The target is a type III secretion system chaperone from Hydrogenophaga, possibly a single domain of it. The binding site is mostly helical, with contributions from nearby loops, and the binder is a 63-residue miniprotein.

Target sequence: MDEPDLFTWLQHWRWNSGHEAQAAQAMHQVEPLALQVGDAWMALSPTPQADVIRVDVLIEPVLEHEVAPWICEELLRWSFSHPYASDGLQFALAPDGALVACAQLALEPGMEAPEVEEQLMETAEQVNEAWTLIMADALLQAYRAEQAPTAGQGSLAV

Starting binder: PKLGLLRTPDAVYLVLLVPDDDDDDDDDYRIFASIPIPKNPTRSIRSLRRVARDRGLEEVELQ

Co-folded model of the target and the binder:
Amino acid sequence: MDEPDLFTWLQHWRWNSGHEAQAAQAMHQVEPLALQVGDAWMALSPTPQADVIRVDVLIEPVLEHEVAPWICEELLRWSFSHPYASDGLQFALAPDGALVACAQLALEPGMEAPEVEEQLMETAEQVNEAWTLIMADALLQAYRAEQAPTAGQGSLAV
Amino acid sequence: PKLGLLRTPDAVYLVLLVPDDDDDDDDDYRIFASIPIPKNPTRSIRSLRRVARDRGLEEVELQ
């Protein structure tokens, strides 16, 4: 795990895990490490578990798009269906309106920098798949809404 | 309706193609809406195929 260069090995990530007691206490004040893995921008943050890092993957902003209301609905449906981070992604808006997909990466004993990078690439793939599904479902729902403005039973038409 | 990817010089889009209601005899489709996506075509194609299959939709290559 002494390979330099996954940008100086995640800026001292290996030896920062020796700070887990104090890092857990200050983790919300530590600035995330930003890096690009493939075409994905990611922000890495420590967690209270010294061998777990938080991965926030930036999603290009489409929330000013005309189908954004249906995208937001599908994001809420995603949150209901995926309430635990253990098996999936959680989506969040940053204060500036940027959409991120949040995941956790557990570092196992003996992992080397190439293996960590491979895990980050797999995370980026998971984000792309989930985001594609959300967008596709949002488009379908928007189309259904245009076809039947008072769709479903119990609608409150005026 | 069909899911597709539309490639332009500036961007790649996820599109929904819907039937044109007034012309059933020809396979006339129109773009209902499009959303820009990252320019990673390999991942986008795989994701499109999986999502189309899961939703029972055809996928479309656009030029």

The binder's strands lie against a largely nonpolar stretch of the target that includes Met135, Ala136, Leu139 and Tyr143, while its helix faces the target's Glu125, Asn128, Glu129, Thr132 and Asp137. Every structure and outcome here is computed, and none comes from an assay. Each candidate mutates the working design, the best binder so far, and is compared with it.

Q: What do Ser47His and Arg55Lys do together in the binder's helix?

A: The pair is predicted to be tolerated, with no real gain, so the working design stays. Ser47 touches the target's Glu129 and Thr132, but histidine touches only Glu129. Lys55 keeps arginine's salt bridge to target Asp137 and adds packing against Leu140, so gains and losses may cancel.

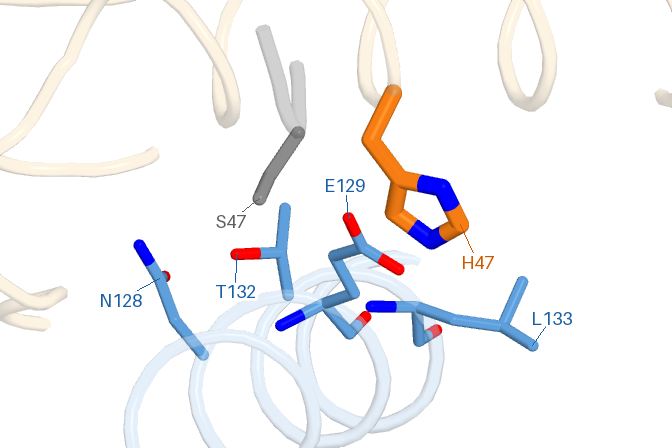
Ser47His near target Asn128, Glu129, Thr132 and Leu133, with the old side chain gray, the new one orange and target residues blue. Only one of the repeated predictions is pictured each time, with dashes for its possible hydrogen bonds; some don't hold up in repeat predictions, and the text doesn't count them.

Q: How does Ser47Asn fare?

A: The modelled interface improves, and this becomes the working design. Asparagine keeps serine's contacts with target Glu129 and Thr132 and adds a hydrogen bond to Asn128. Its amide reaches farther than a hydroxyl, which probably explains the gain, even though binder Ser34 loses a backbone hydrogen bond to target His65.

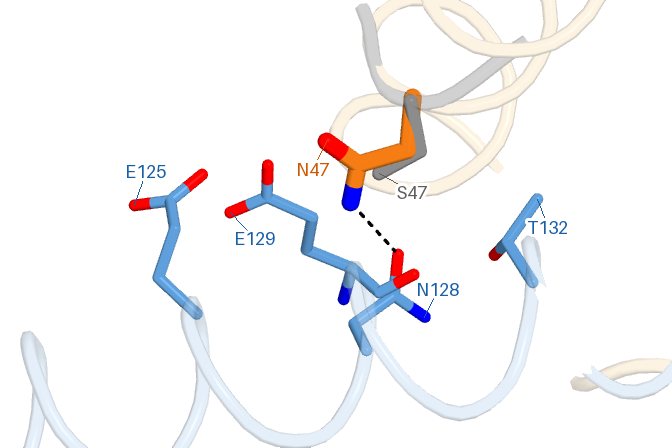
Ser47Asn beside target Glu125, Asn128, Glu129 and Thr132.

Q: What follows from Ile37Thr in a loop and Arg46His in the helix?

A: This candidate comes out behind in the prediction. Threonine still packs against target Met135, though with less nonpolar surface than isoleucine. Histidine, shorter than arginine and mostly uncharged, gives up the salt bridge to target Glu125. Either change could be responsible.

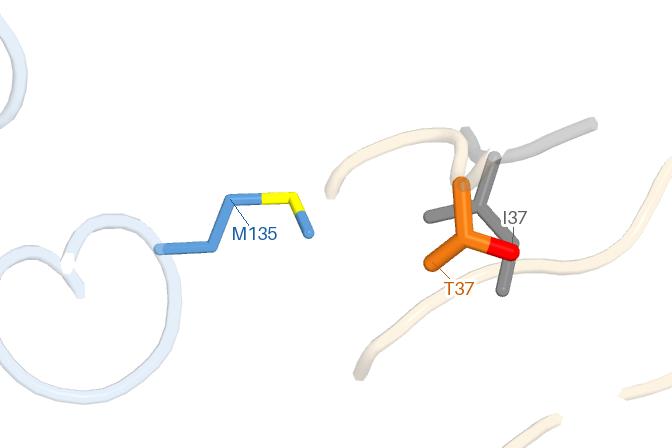
Ile37Thr next to target Met135.

Q: What happens with Phe32Lys, in the third strand?

A: It is predicted to be severely damaging. The phenylalanine ring rests against target Ala142, Tyr143 and Glu146, whereas the lysine variant cannot be placed reliably on the target. A flexible, charged chain is probably a poor substitute for that broad nonpolar surface, even with a glutamate nearby.

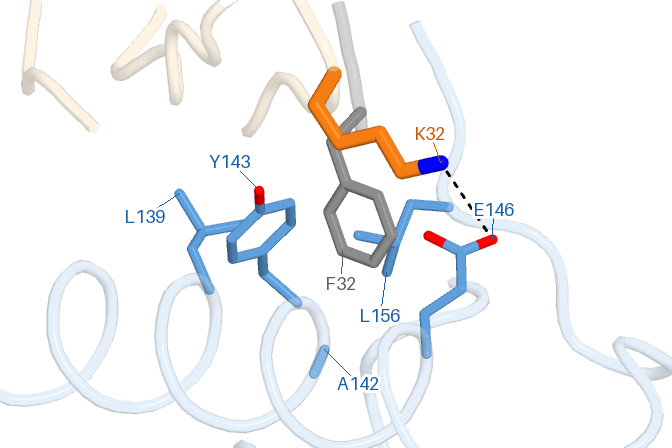
Phe32Lys with target Leu139, Ala142, Tyr143, Glu146 and Leu156.

Q: What about Leu3Tyr in the first strand, with Asn40Asp in a loop?

A: The pair comes out ahead in the prediction, and both mutations are carried forward. Tyrosine packs on target Ala136 as leucine does, and also hydrogen-bonds to its backbone. Asn40 only grazes target Asp39, while Asp40 forms a backbone hydrogen bond with it, at the price of bringing two negative charges together. Either new bond may contribute.

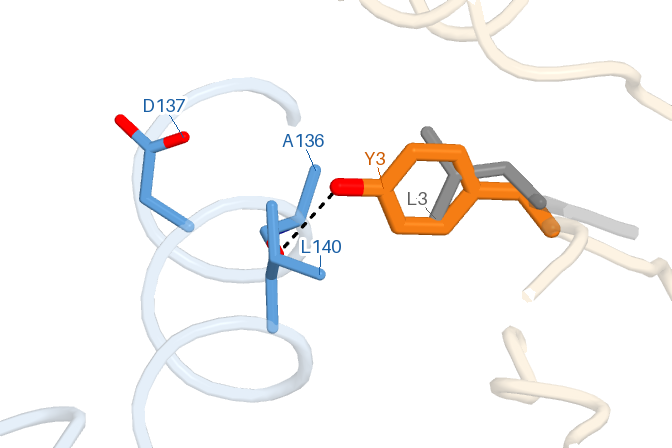
Leu3Tyr near target Ala136, Asp137 and Leu140.

Q: How do Leu14Val, in the second strand, and Arg55Lys perform together?

A: The modelled interface deteriorates sharply. Leu14 packs against target Met135 and Leu139, which the shorter valine hardly reaches. Lys55 retains the salt bridge to target Asp137. Looser packing is a plausible cause, but this candidate cannot separate the two mutations.

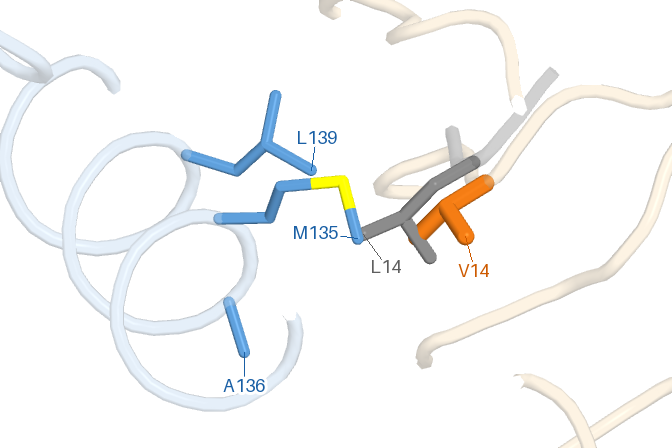
Leu14Val facing target Met135, Ala136 and Leu139.

Q: And Arg55Lys by itself?

A: It falls far behind in the prediction. Both side chains form the salt bridge to target Asp137, so the contacts offer no explanation. Since the mutation was tolerated alongside Ser47His in the starting design, its effect seems to depend on the surrounding sequence.

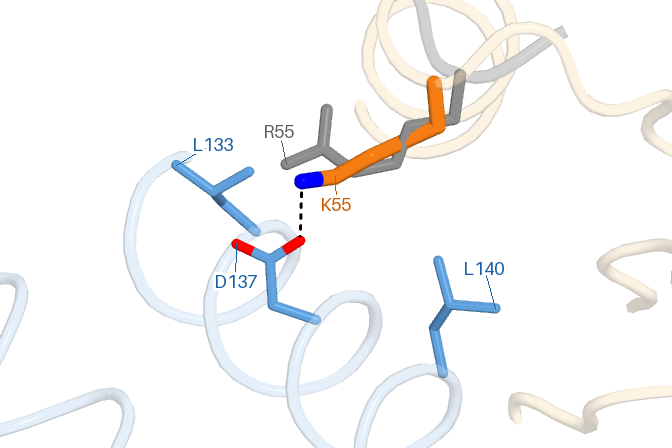
Arg55Lys beside target Leu133, Asp137 and Leu140.

Q: What does Leu14Val do alone?

A: This mutation is predicted to be highly damaging. Leucine's packing on target Met135 and Leu139 gives way to a model with no dependable binding arrangement. Valine is shorter and branches next to the backbone, and may fit poorly among its present neighbours.

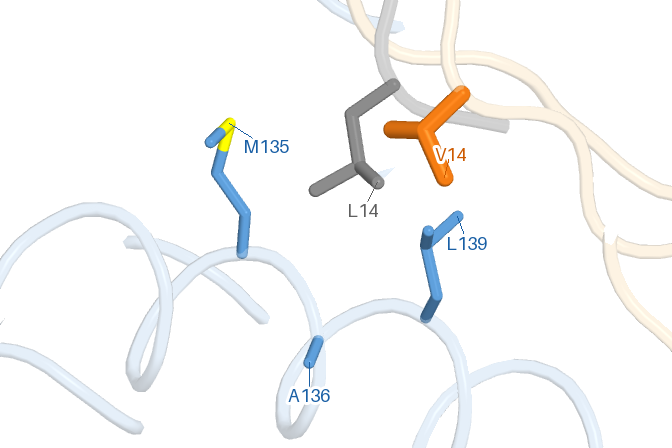
Leu14Val with target Met135, Ala136 and Leu139.

Q: What is the effect of Ser44Ala in the helix and Leu57Met in a loop?

A: The modelled interface deteriorates greatly. Ser44 hydrogen-bonds to target Asn128 through both backbone and side chain, while alanine makes no lasting contact. Binder Arg46 also loses target Glu125, and binder Asn47 loses its bond to Asn128. Methionine preserves leucine's packing on target Leu140, so suspicion falls on position 44.

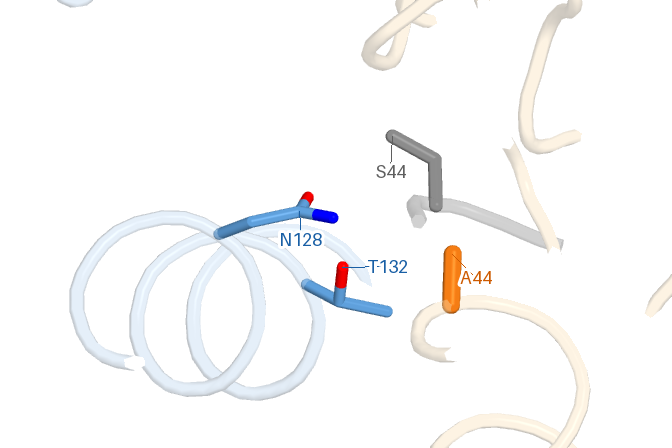
Ser44Ala near target Asn128 and Thr132.

Q: How does Ser44Ala fare with Val51Ile, further along the helix?

A: The prediction puts this pair far behind. Alanine keeps the backbone bond to target Asn128 but lacks the hydroxyl for the other, and binder Arg46 again loses its salt bridge. Isoleucine adds target Thr132 to valine's contact with Leu133, evidently without making up the loss.

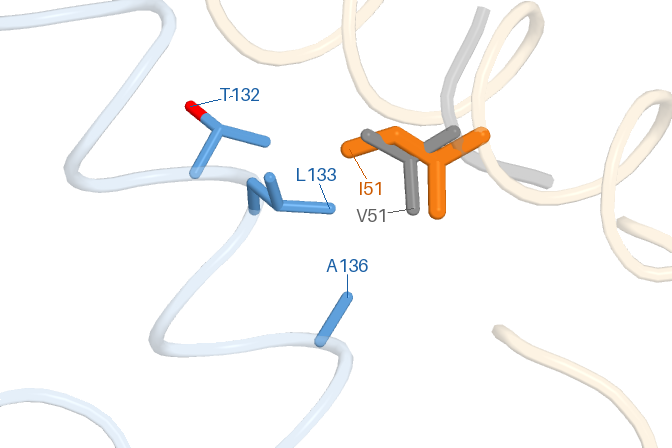
Val51Ile against target Thr132, Leu133 and Ala136.

Q: What if Ser44Ala is combined with Ile37Met?

A: The combination is predicted to be damaging. Methionine retains isoleucine's contact with target Met135 and also reaches Thr132. However, Ala44 has no stable target contact, and binder Arg43 and Asn47 lose their packing and hydrogen bond, respectively, with target Asn128.

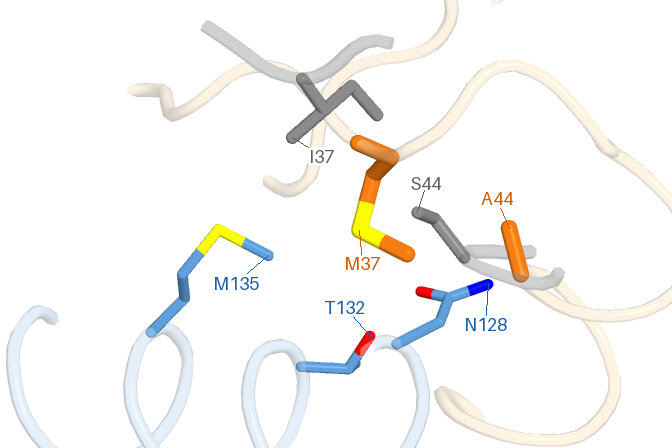
Ile37Met and Ser44Ala with target Asn128, Thr132 and Met135.

Q: What does Ser44Ala do on its own?

A: The modelled interface deteriorates markedly. Both hydrogen bonds to target Asn128 disappear, along with binder Arg43's packing on that residue and binder Arg46's salt bridge to target Glu125. This mutation alone is enough for a large loss, suggesting that the serine hydroxyl helps seat this end of the helix.

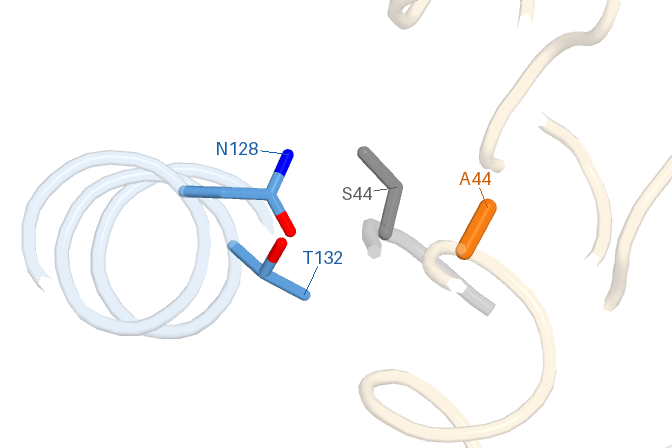
Ser44Ala opposite target Asn128 and Thr132.

Q: What results from pairing Leu5Val, in the first strand, with Leu14Val?

A: The pair is predicted to be advantageous and joins the working design. Position 5 has no steady target contact before or after. Val14 keeps target Met135 but loses Leu139, and binder Leu48 gains packing on target Thr132. Given the result for Leu14Val alone, Val5 appears to compensate, perhaps by repacking the binder's strands, though the contacts do not show how.

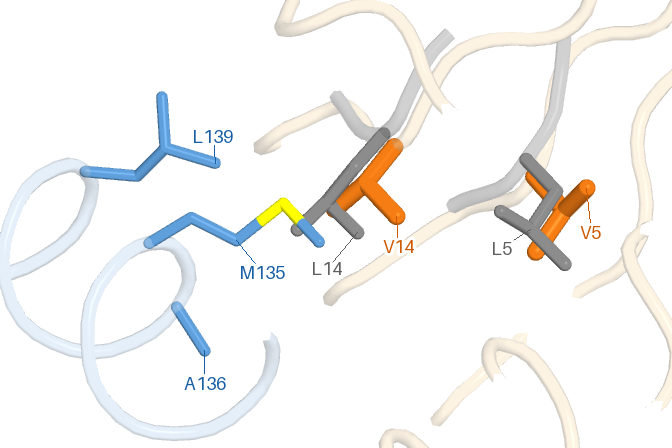
Leu14Val and Leu5Val, with target Met135, Ala136 and Leu139.

Q: How do Ser44Ala and Gln63Asn, at the binder's C-terminus, affect this design?

A: They come out behind in the prediction. Neither residue at position 63 engages the target. Alanine merely brushes target Asn128 and Thr132, replacing serine's two hydrogen bonds, and binder Arg43 slips off Asn128. The missing hydroxyl is again the likely cause.

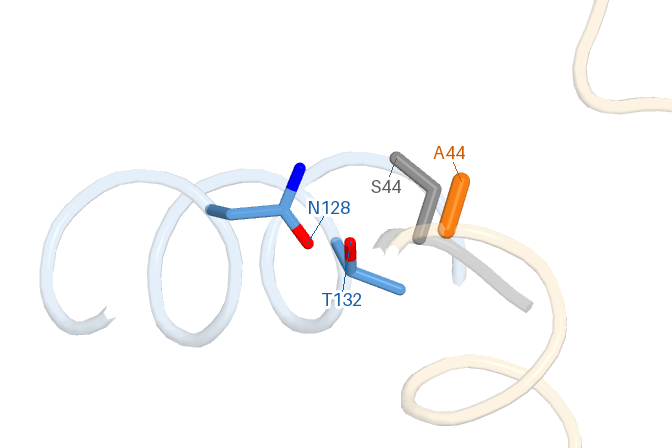
Ser44Ala alongside target Asn128 and Thr132.

Q: What comes of Asp28Ala, in a loop, with Val51Ile?

A: The pair is predicted to be strongly damaging. Position 28 makes no steady target contact in either form. Isoleucine again packs on target Thr132 as well as Leu133, while binder Pro38 loses target Asp39. These small shifts do not readily explain so large a drop.

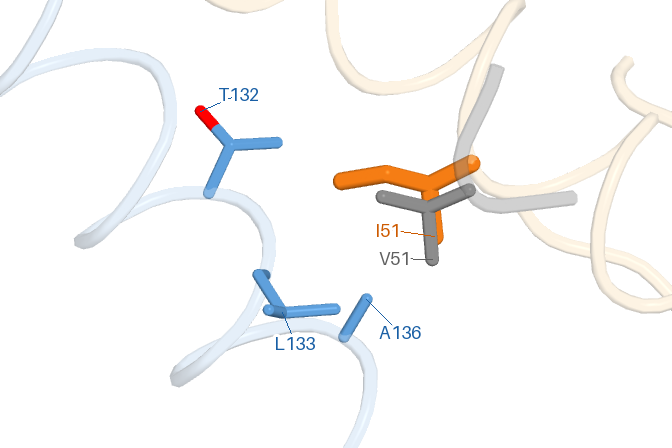
Val51Ile near target Thr132, Leu133 and Ala136.

Q: How do Ser44Ala and Val51Ile behave now that Val5 and Val14 are present?

A: Once more the prediction leaves them far behind. Ala44 keeps only the backbone bond to target Asn128, and Ile51 adds target Thr132. Binder Pro38 and Leu57 lose their packing on target Asp39 and Leu140, respectively. Isoleucine's extra bulk may shift the helix, but it is never tested alone.

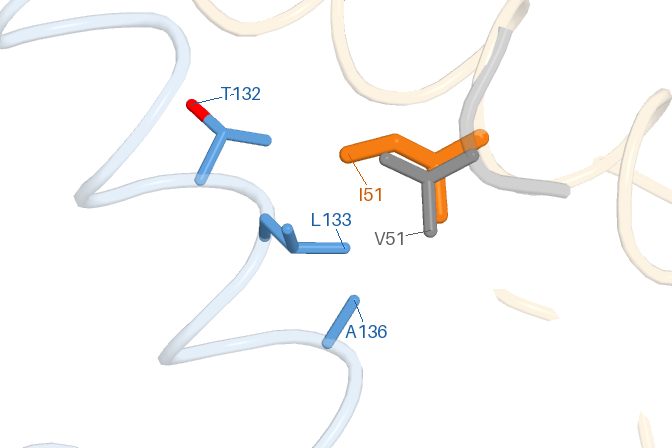
Val51Ile beside target Thr132, Leu133 and Ala136.

Q: What do Asp10Glu, in a loop, and Val15Ala, in the second strand, do?

A: The modelled interface deteriorates substantially. Position 10 stays clear of the target, and position 15 only skims target Leu139 either way. Elsewhere contacts rearrange: binder Val14 gains target Leu139, while binder Ile37 trades target Met135 for Thr132. The cause may be indirect, since alanine supports a strand less well than valine.

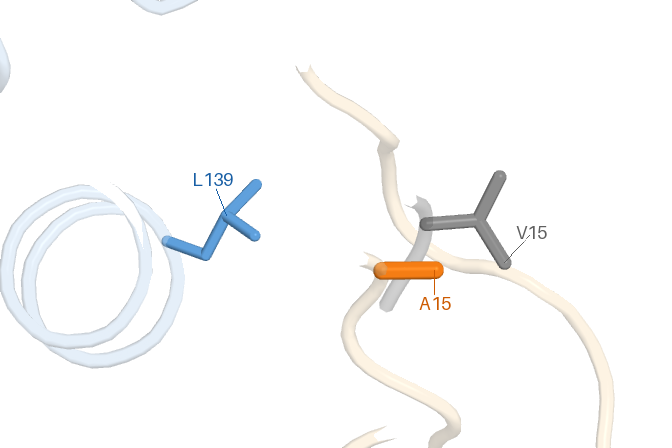
Val15Ala near target Leu139.

The best design overall carries Leu3Tyr, Leu5Val, Leu14Val, Asn40Asp and Ser47Asn. It comes out far ahead of the start in the prediction, and its interface is modelled with confidence.

Final binder: PKYGVLRTPDAVYVVLLVPDDDDDDDDDYRIFASIPIPKDPTRSIRNLRRVARDRGLEEVELQ

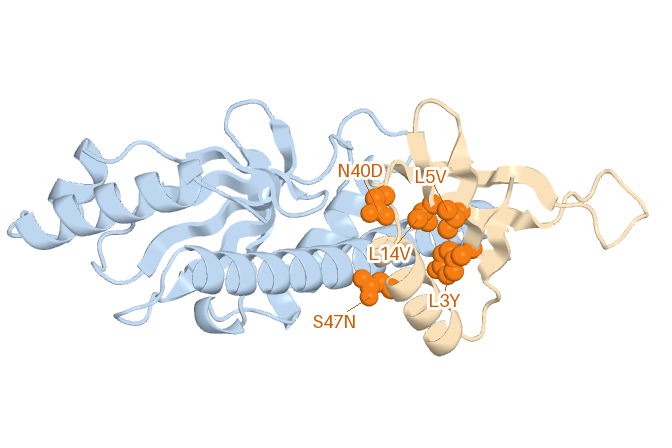
The final complex, with the target pale blue, the binder pale orange and side chains that differ from the start as orange spheres.

The predictions favor nonpolar side chains across the target's Met135, Leu139, Ala142 and Tyr143, supplied by binder Val14, Leu16, Val18, Phe32, Ile35 and Ile37. Position 32 is best left aromatic, and valine at 14 is favored only together with Val5. Tyr3, adopted jointly with Asp40, offers both packing and a hydrogen bond at target Ala136.

Along the binder's helix, the predictions favor small polar residues, Ser44 and Asn47, bonding to target Asn128. Around them, arginines at 43, 46, 50 and 55 pair with the target's Glu125, Glu129 and Asp137. They disfavor lysine at 32, alanine at 44 and, once Asn47, Tyr3 and Asp40 are in place, lysine at 55. Isoleucine at 51, threonine at 37, histidine at 46 and alanine at 15 also warrant caution, although each appears only in combination with another mutation.